How does a binder grip a helical surface where greasy side chains lie right beside charged ones? It has to cover leucine, phenylalanine and alanine while leaving the neighbouring acids and a histidine with water or suitable partners. That is the problem posed by this site on an aryl-sulfate sulfotransferase from an Acetobacteraceae bacterium. Nothing here has been tested at the bench: the structures and the effects on binding all come from computation.

Here is the target: MPFSKKKGGNASHLQKRSLSISGHATSIALEKEFWDILESAAQRKKIALSKFISNIDSHQREGRPLTSTLRLKALEEAFLSANKHTSLGKYES

And here is our starting nanobody: QVQLVESGGGLVQAGGSLRLSCAASGSLSHVISIGWYRQAPGKQRELVAAIFVGGIIAYADSVKGRFTLSRDNAKNTVYLQMNSLKPEDTAVYYCNVQKKTDYWGQGTQVTVSS

Co-folded model of the target and the binder:
């Protein structure tokens, strides 16, 4: 194996945060880059990150882990950010 | 801090190929996206191709099938292979890395003559 035993050093690793989600302390683990995207999105909406995530969680229903939904939301926000550099993004309706 | 240096631009005849390189100094850990934008005179800058967090690659419709984005993590370098070039691909091509903030190269000119 050409890779060293430190494979986590070349890739993103999970960061745990405890957040109050709908009045309950919830432990969420996401890679740093996903946290950065979600934080930026919450900041643009001028709301706390825990509120932003609570809104996402309340529109998510049974059968999907919150972390999967948050990664998808973060990807959507990253696409929107990339298209803002074109000033013609259709995603911001 | 990330600094980006593009290379590989130039003059090429229609139907030809070029390979752009973007070498990064600094850490590319935790990158949200890394890729290429272009701006032709009198036009707005547009996304050409980018690798997003999770490994998803997106291409502009106008370049799909002709351009290929790749990344060499060991060299901190991103490549844009441009094949079947057309005059409308003429533009300044910019490398972009998005982390918490955006980092941009100074651009490299690509000119496709008919």
């Amino acid at each position: 194996m050409p890779f060293s035993k430190k494979k986590g050093g070349n890739a993103s690793h999970l960061q745990k945060r405890s957040l109050s989600i709908s009045g309950h302390a919830t432990s969420i683990a996401l890679e740093k880059e996903f946290w950065d995207i979600l934080e930026s999105a919450a900041q643009r909406k001028k709301i706390a990150l825990s509120k932003f995530i609570s809104n996402i969680d309340s529109h998510q229903r049974e059968g999907r882990p919150l972390t999967s939904t948050l990664r998808l939301k973060a990807l959507e926000e990253a696409f929107l950010s990339a298209n803002k550099h074109t000033s013609l993004g259709k995603y911001e309706s | 801090q990330v600094q980006l240096v593009e290379s590989g631009g130039g003059l090429v005849q229609a139907g030809g190929s070029l390979r752009l390189s973007c070498a990064a100094s600094g850490s590319l850990s935790h990158v949200i996206s890394i890729g290429w934008y272009r701006q032709a005179p009198g036009k707005q800058r547009e996304l050409v191709a980018a690798i997003f967090v999770g490994g998803i690659i997106a291409y502009a419709d106008s370049v799909k099938g002709r351009f290929t984005l790749s990344r060499d993590n060991a060299k901190n370098t991103v490549y844009l292979q441009m094949n079947s070039l057309k005059p409308e691909d003429t533009a300044v091509y910019y490398c972009n890395v998005q982390k918490k903030t955006d980092y941009w190269g100074q651009g490299t000119q690509v000119t496709v003559s008919s």

We number each chain sequentially, without an antibody scheme. At the outset, the binder's His30, Ile32 and Val53 meet the target helix running from Lys32 to Glu39, where its Lys100 also makes a salt bridge. The binder's Phe52, Tyr37, Gln98, Asp102 and Trp104 address a second helical stretch, from Ala78 to His85. Substitutions are always in the binder.

We begin with F52H, in CDR2. With the starting design as the baseline, it sharply lowers predicted affinity. Phe52 lies against the target's Ala78, Phe79 and Ala82, and with histidine there the binder cannot be placed reliably. Presumably a smaller, polar ring is a poor cover for such a nonpolar patch.

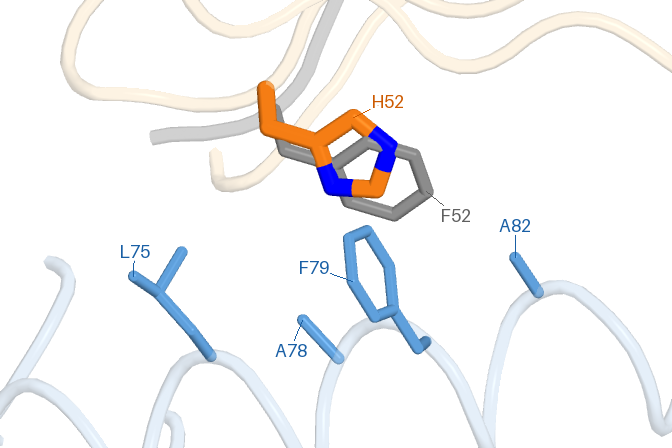
F52H laid onto the earlier pose near Leu75, Ala78, Phe79 and Ala82, with the old side chain gray, the new one orange and target residues blue. These views use one predicted model apiece and draw its polar contacts as dashes; some don't hold up in repeat predictions, and the text doesn't count them.

After V53I and D102E together, the predicted affinity is higher. Val53 touches the target's Glu33 and Phe34; isoleucine, one carbon larger, also reaches Ala74, Leu75 and Ala78, bridging the two helices. Glu102 keeps the hydrogen bond that aspartate made to the target's His85. Elsewhere, the binder's Ile32 gains contact with Asp36, and its Gln98 loses a hydrogen bond to Ser81. Fuller packing is a plausible explanation, though we cannot separate the substitutions. We carry both forward.

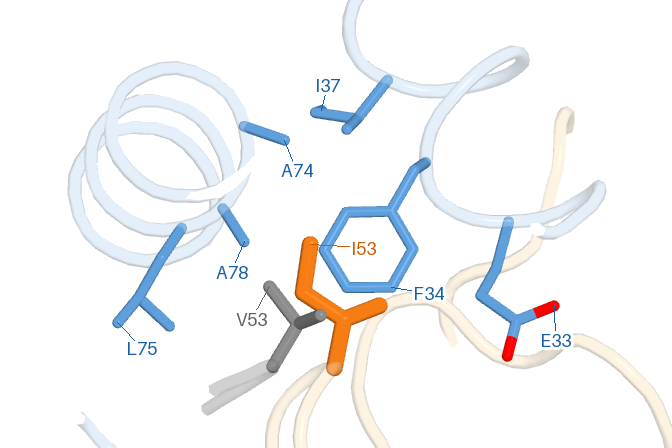
V53I among the target's Glu33, Phe34, Ile37, Ala74, Leu75 and Ala78.

Predicted affinity after I32G and E102P stands far below that of the best design so far. Glycine removes the CDR1 side chain resting on the target's Asp36, Ile37 and Ala78, while proline removes the hydrogen bond to His85 and constrains CDR3. Either could explain why no dependable complex emerges.

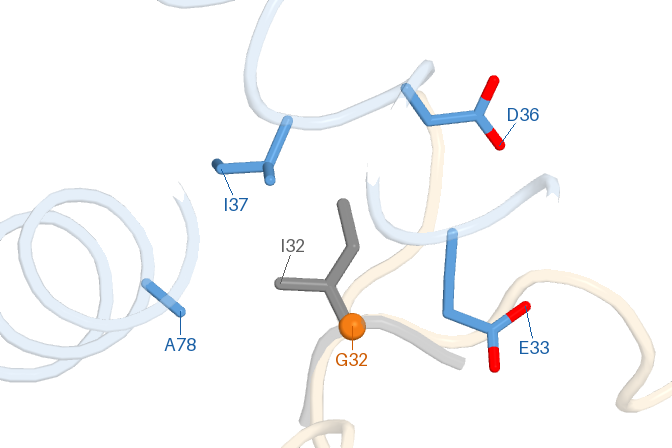
I32G laid onto the earlier pose, beside the target's Glu33, Asp36, Ile37 and Ala78.

Against the best design so far, Q98L with E102D likely loses heavily on binding, and its placement is uncertain. Gln98 only grazes the target's Ser81, but leucine offers that hydroxyl no polar partner. Aspartate did bond to His85 in the starting design, so suspicion leans toward the leucine, without proof.

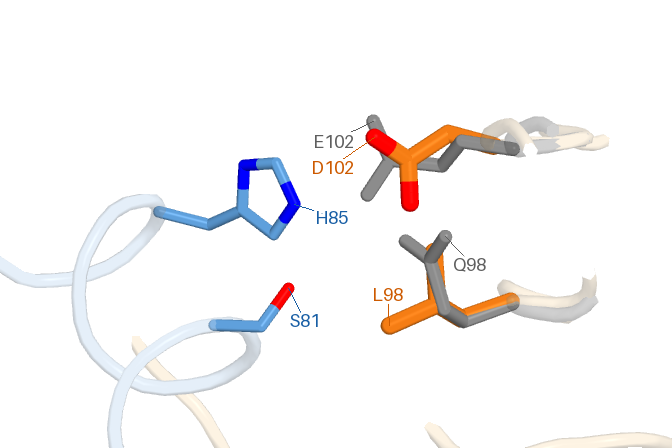
Q98L and E102D laid onto the earlier pose, near the target's Ser81 and His85.

Next come I32L and G54K: likely a much poorer binder, with no trustworthy docking. Leucine shifts the branch point of the side chain that meets the target's Asp36, Ile37 and Ala78. Lysine puts bulk and charge where a glycine just brushes Phe34. This pairing cannot tell us which matters.

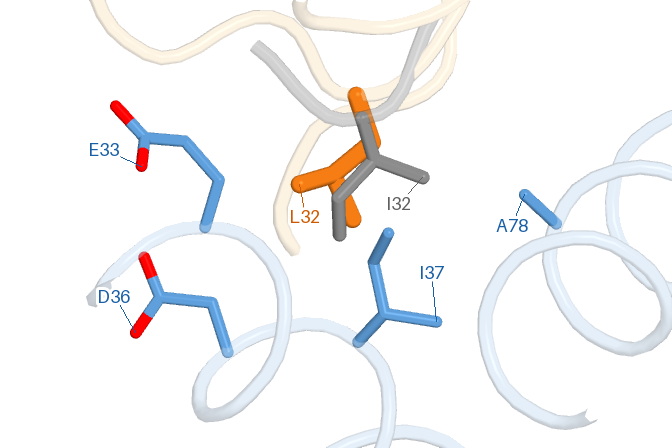
I32L beside the target's Glu33, Asp36, Ile37 and Ala78.

Taking the same baseline, E102S greatly lowers predicted affinity and leaves the binding mode unresolved. Both aspartate and glutamate at this position have hydrogen bonded to the target's His85. Serine is shorter and uncharged, so we can infer that reach, a carboxylate or both are needed.

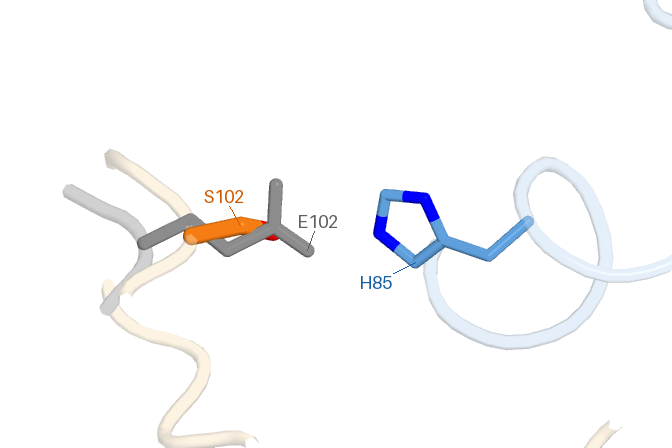
E102S laid onto the earlier pose, opposite the target's His85.

After V31I and I56F, the predicted affinity is much lower, and the model finds no convincing arrangement. Val31 makes only glancing contact with the target's Glu33, whereas Ile56 sits against Leu75. A rigid aromatic ring may be too large there, although both side chains have grown.

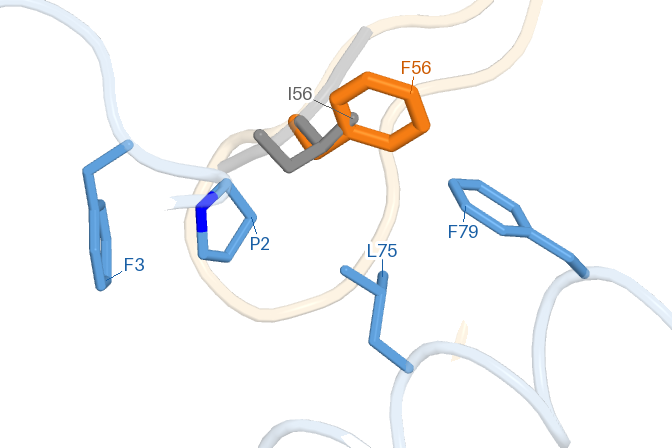
I56F laid onto the earlier pose, near the target's Pro2, Phe3, Leu75 and Phe79.

Expected affinity after G55M and I56N stands far beneath that of the best design so far, again without a reliable structure. Gly55 has no lasting target contact, but replacing it may restrict the CDR2 turn. Asparagine, meanwhile, presents a polar amide to the target's greasy Leu75. Either could be costly.

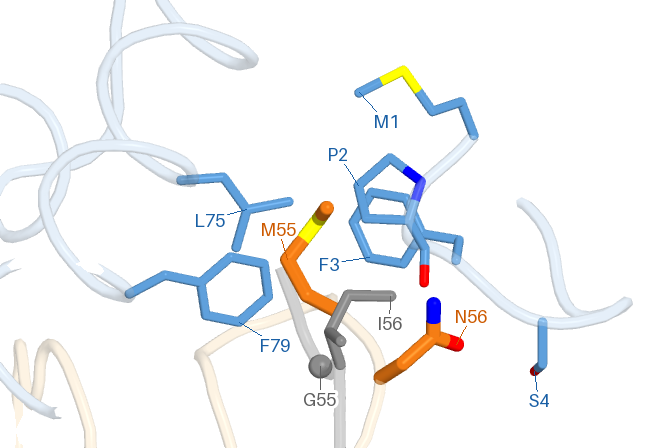
G55M and I56N laid onto the earlier pose, near the target's Met1 to Ser4, Leu75 and Phe79.

Against the best design so far, I56V with N96F likely wins on binding. Valine retains the contact isoleucine had with the target's Leu75. Asn96 had no consistent partner, while phenylalanine settles against His85, a ring well suited to aromatic company. The binder's Arg45 also gains a hydrogen bond to the His85 backbone, Gln98 regains its bond to Ser81, and Ile32 lets go of Asp36. The new ring contact may contribute, but the credit belongs to the pair, and we keep both.

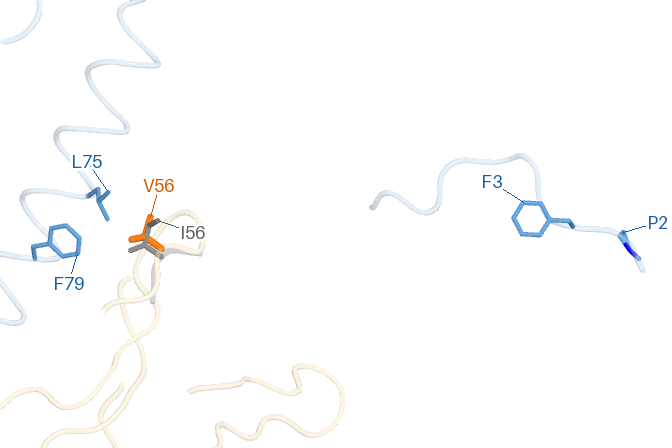
I56V near the target's Pro2, Phe3, Leu75 and Phe79.

Now F52A and F96D: likely a far weaker binder, and one the model cannot position with assurance. Two aromatic rings disappear at once, one covering the target's Leu75, Ala78, Phe79 and Ala82, the other against His85. Aspartate could in principle bond to histidine, but neither replacement offers much packing surface.

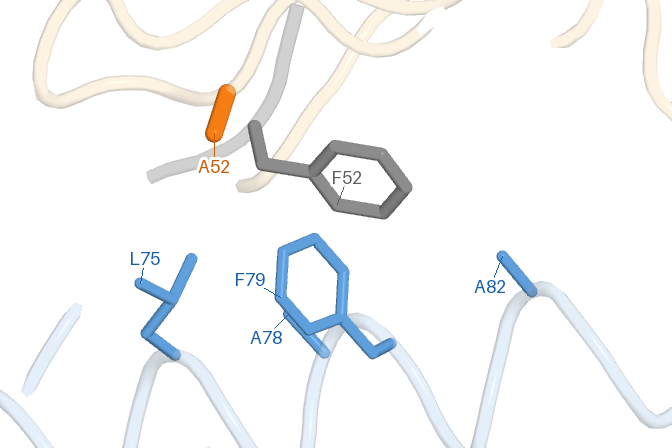
F52A laid onto the earlier pose, facing the target's Leu75, Ala78, Phe79 and Ala82.

With the best design so far as the baseline, S33N raises predicted affinity. The binder's Ser33 has no stable contact, whereas asparagine hydrogen bonds to the backbone of the target's Ala78. The longer side chain probably lets its amide donate to a carbonyl that serine does not engage. Although Ile32 loses its own contact with Ala78, the trade is favorable, and Asn33 stays.

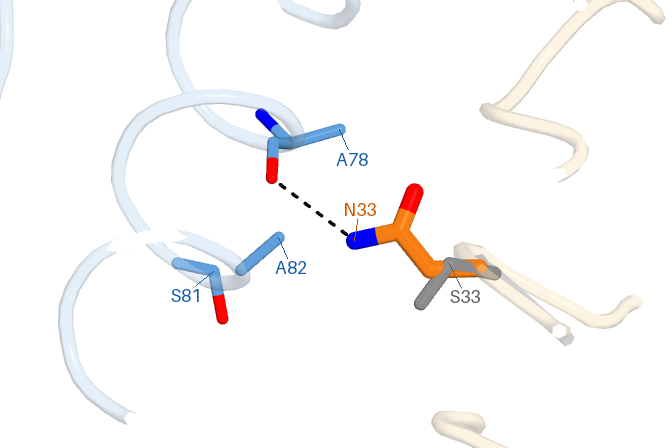
S33N beside the target's Ala78, Ser81 and Ala82.

After I32L, this time alone, the predicted affinity is far lower, and the docking becomes unreliable. The binder's Ile32 now rests on the target's Glu33 and Ile37. Leucine has the same size and similar greasiness, so shape is the likely issue, whether at the interface or in supporting CDR1. This substitution may have been enough to sink its earlier pairing with G54K.

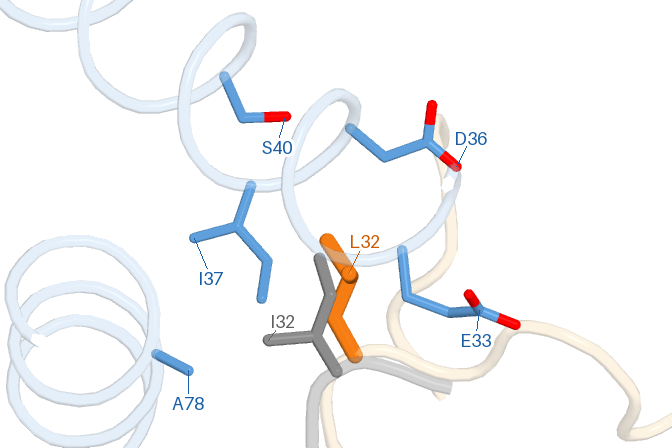
I32L near the target's Glu33, Asp36, Ile37, Ser40 and Ala78.

Predicted affinity after V31I stands about level with that of the best design so far. Isoleucine, like valine, merely skims the target's Glu33, so the extra carbon has little to do, and we retain valine. That points toward I56F as the trouble in the earlier pair, though the background has since changed.

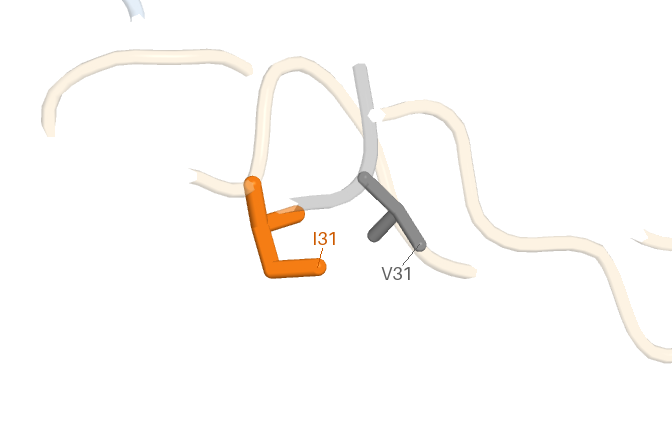
V31I, with no target residue close enough to be drawn.

Against the best design so far, F52Y likely loses on binding by a wide margin, with no secure fit to the target. The only addition is a hydroxyl on the ring that covers the target's Ala78, Phe79 and Ala82. That group may lack room, or a partner to replace the water it gives up.

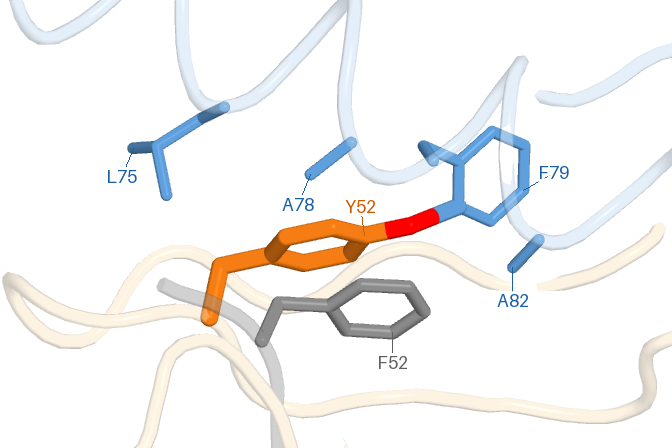
F52Y against the target's Leu75, Ala78, Phe79 and Ala82.

Then N33D and I53K: likely a much poorer binder, whose position is left in doubt. Ionized aspartate cannot donate the hydrogen bond that Asn33 makes to the target's Ala78 backbone. Lysine might pair with Glu33, but it brings charge to where Ile53 meets Phe34, Ala74, Leu75 and Ala78. Both are plausible causes.

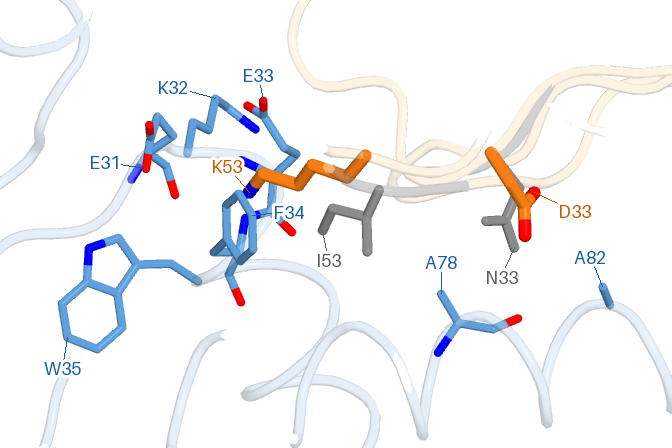
N33D and I53K laid onto the earlier pose, near the target's Glu33, Phe34, Ala78 and Ala82.

Measured against the same baseline, F52I with G54N lowers predicted affinity substantially. Here the binder shifts on the target. Ile52 touches Leu75 and Phe79 but gives up the phenylalanine's contacts with Ala78 and Ala82, and Asn54 lies against Leu75 where glycine skimmed Phe34. Val56 loses Leu75, and Phe96 loses His85. Changing CDR2 thus appears to disturb contacts well beyond the loop, though neither substitution is isolated.

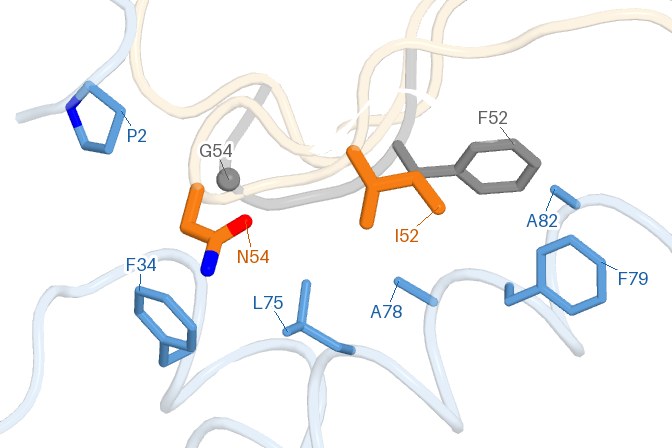
F52I and G54N near the target's Phe34, Leu75, Ala78, Phe79 and Ala82.

The best design overall carries S33N, V53I, I56V, N96F and D102E. It is predicted to bind far better than the start, with a confidently modelled interface.

Its sequence is: QVQLVESGGGLVQAGGSLRLSCAASGSLSHVINIGWYRQAPGKQRELVAAIFIGGVIAYADSVKGRFTLSRDNAKNTVYLQMNSLKPEDTAVYYCFVQKKTEYWGQGTQVTVSS

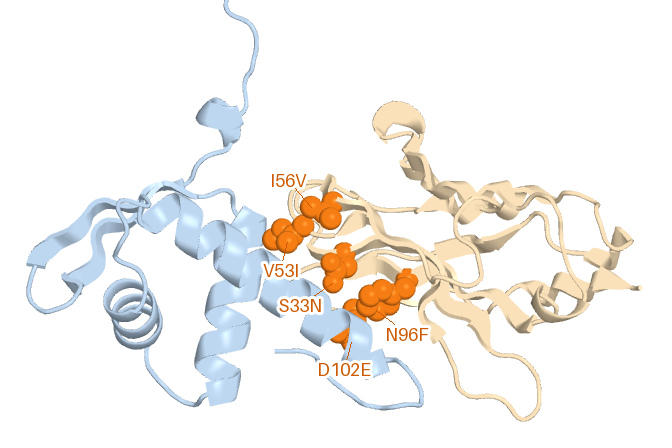
The final complex, with the target pale blue, the binder pale orange and side chains that differ from the start as orange spheres.

So what does this target want? The predictions favor a closely fitted nonpolar core: phenylalanine at binder position 52 over Ala78, Phe79 and Ala82, isoleucine at 53 spanning both helices, isoleucine at 32 against Ile37, and a compact aliphatic residue at 56 on Leu75. Around that core they favor hydrogen bonds, from the binder's His30 to Glu33, Asn33 to the Ala78 backbone, Tyr37 to the Ala82 backbone and Gln98 to Ser81. The target's His85 is a second anchor, surrounded by the binder's Tyr37, Phe96 and Trp104, with Arg45 bonding to its backbone and a carboxylate offered from position 102.

The predictions argue against even conservative swaps at binder positions 32 and 52, and against serine at 102. More tentatively, since these come only from paired substitutions, they discourage charge at 33 or 53, aromatic or polar residues at 56, leucine at 98, and replacing the glycines at 54 and 55.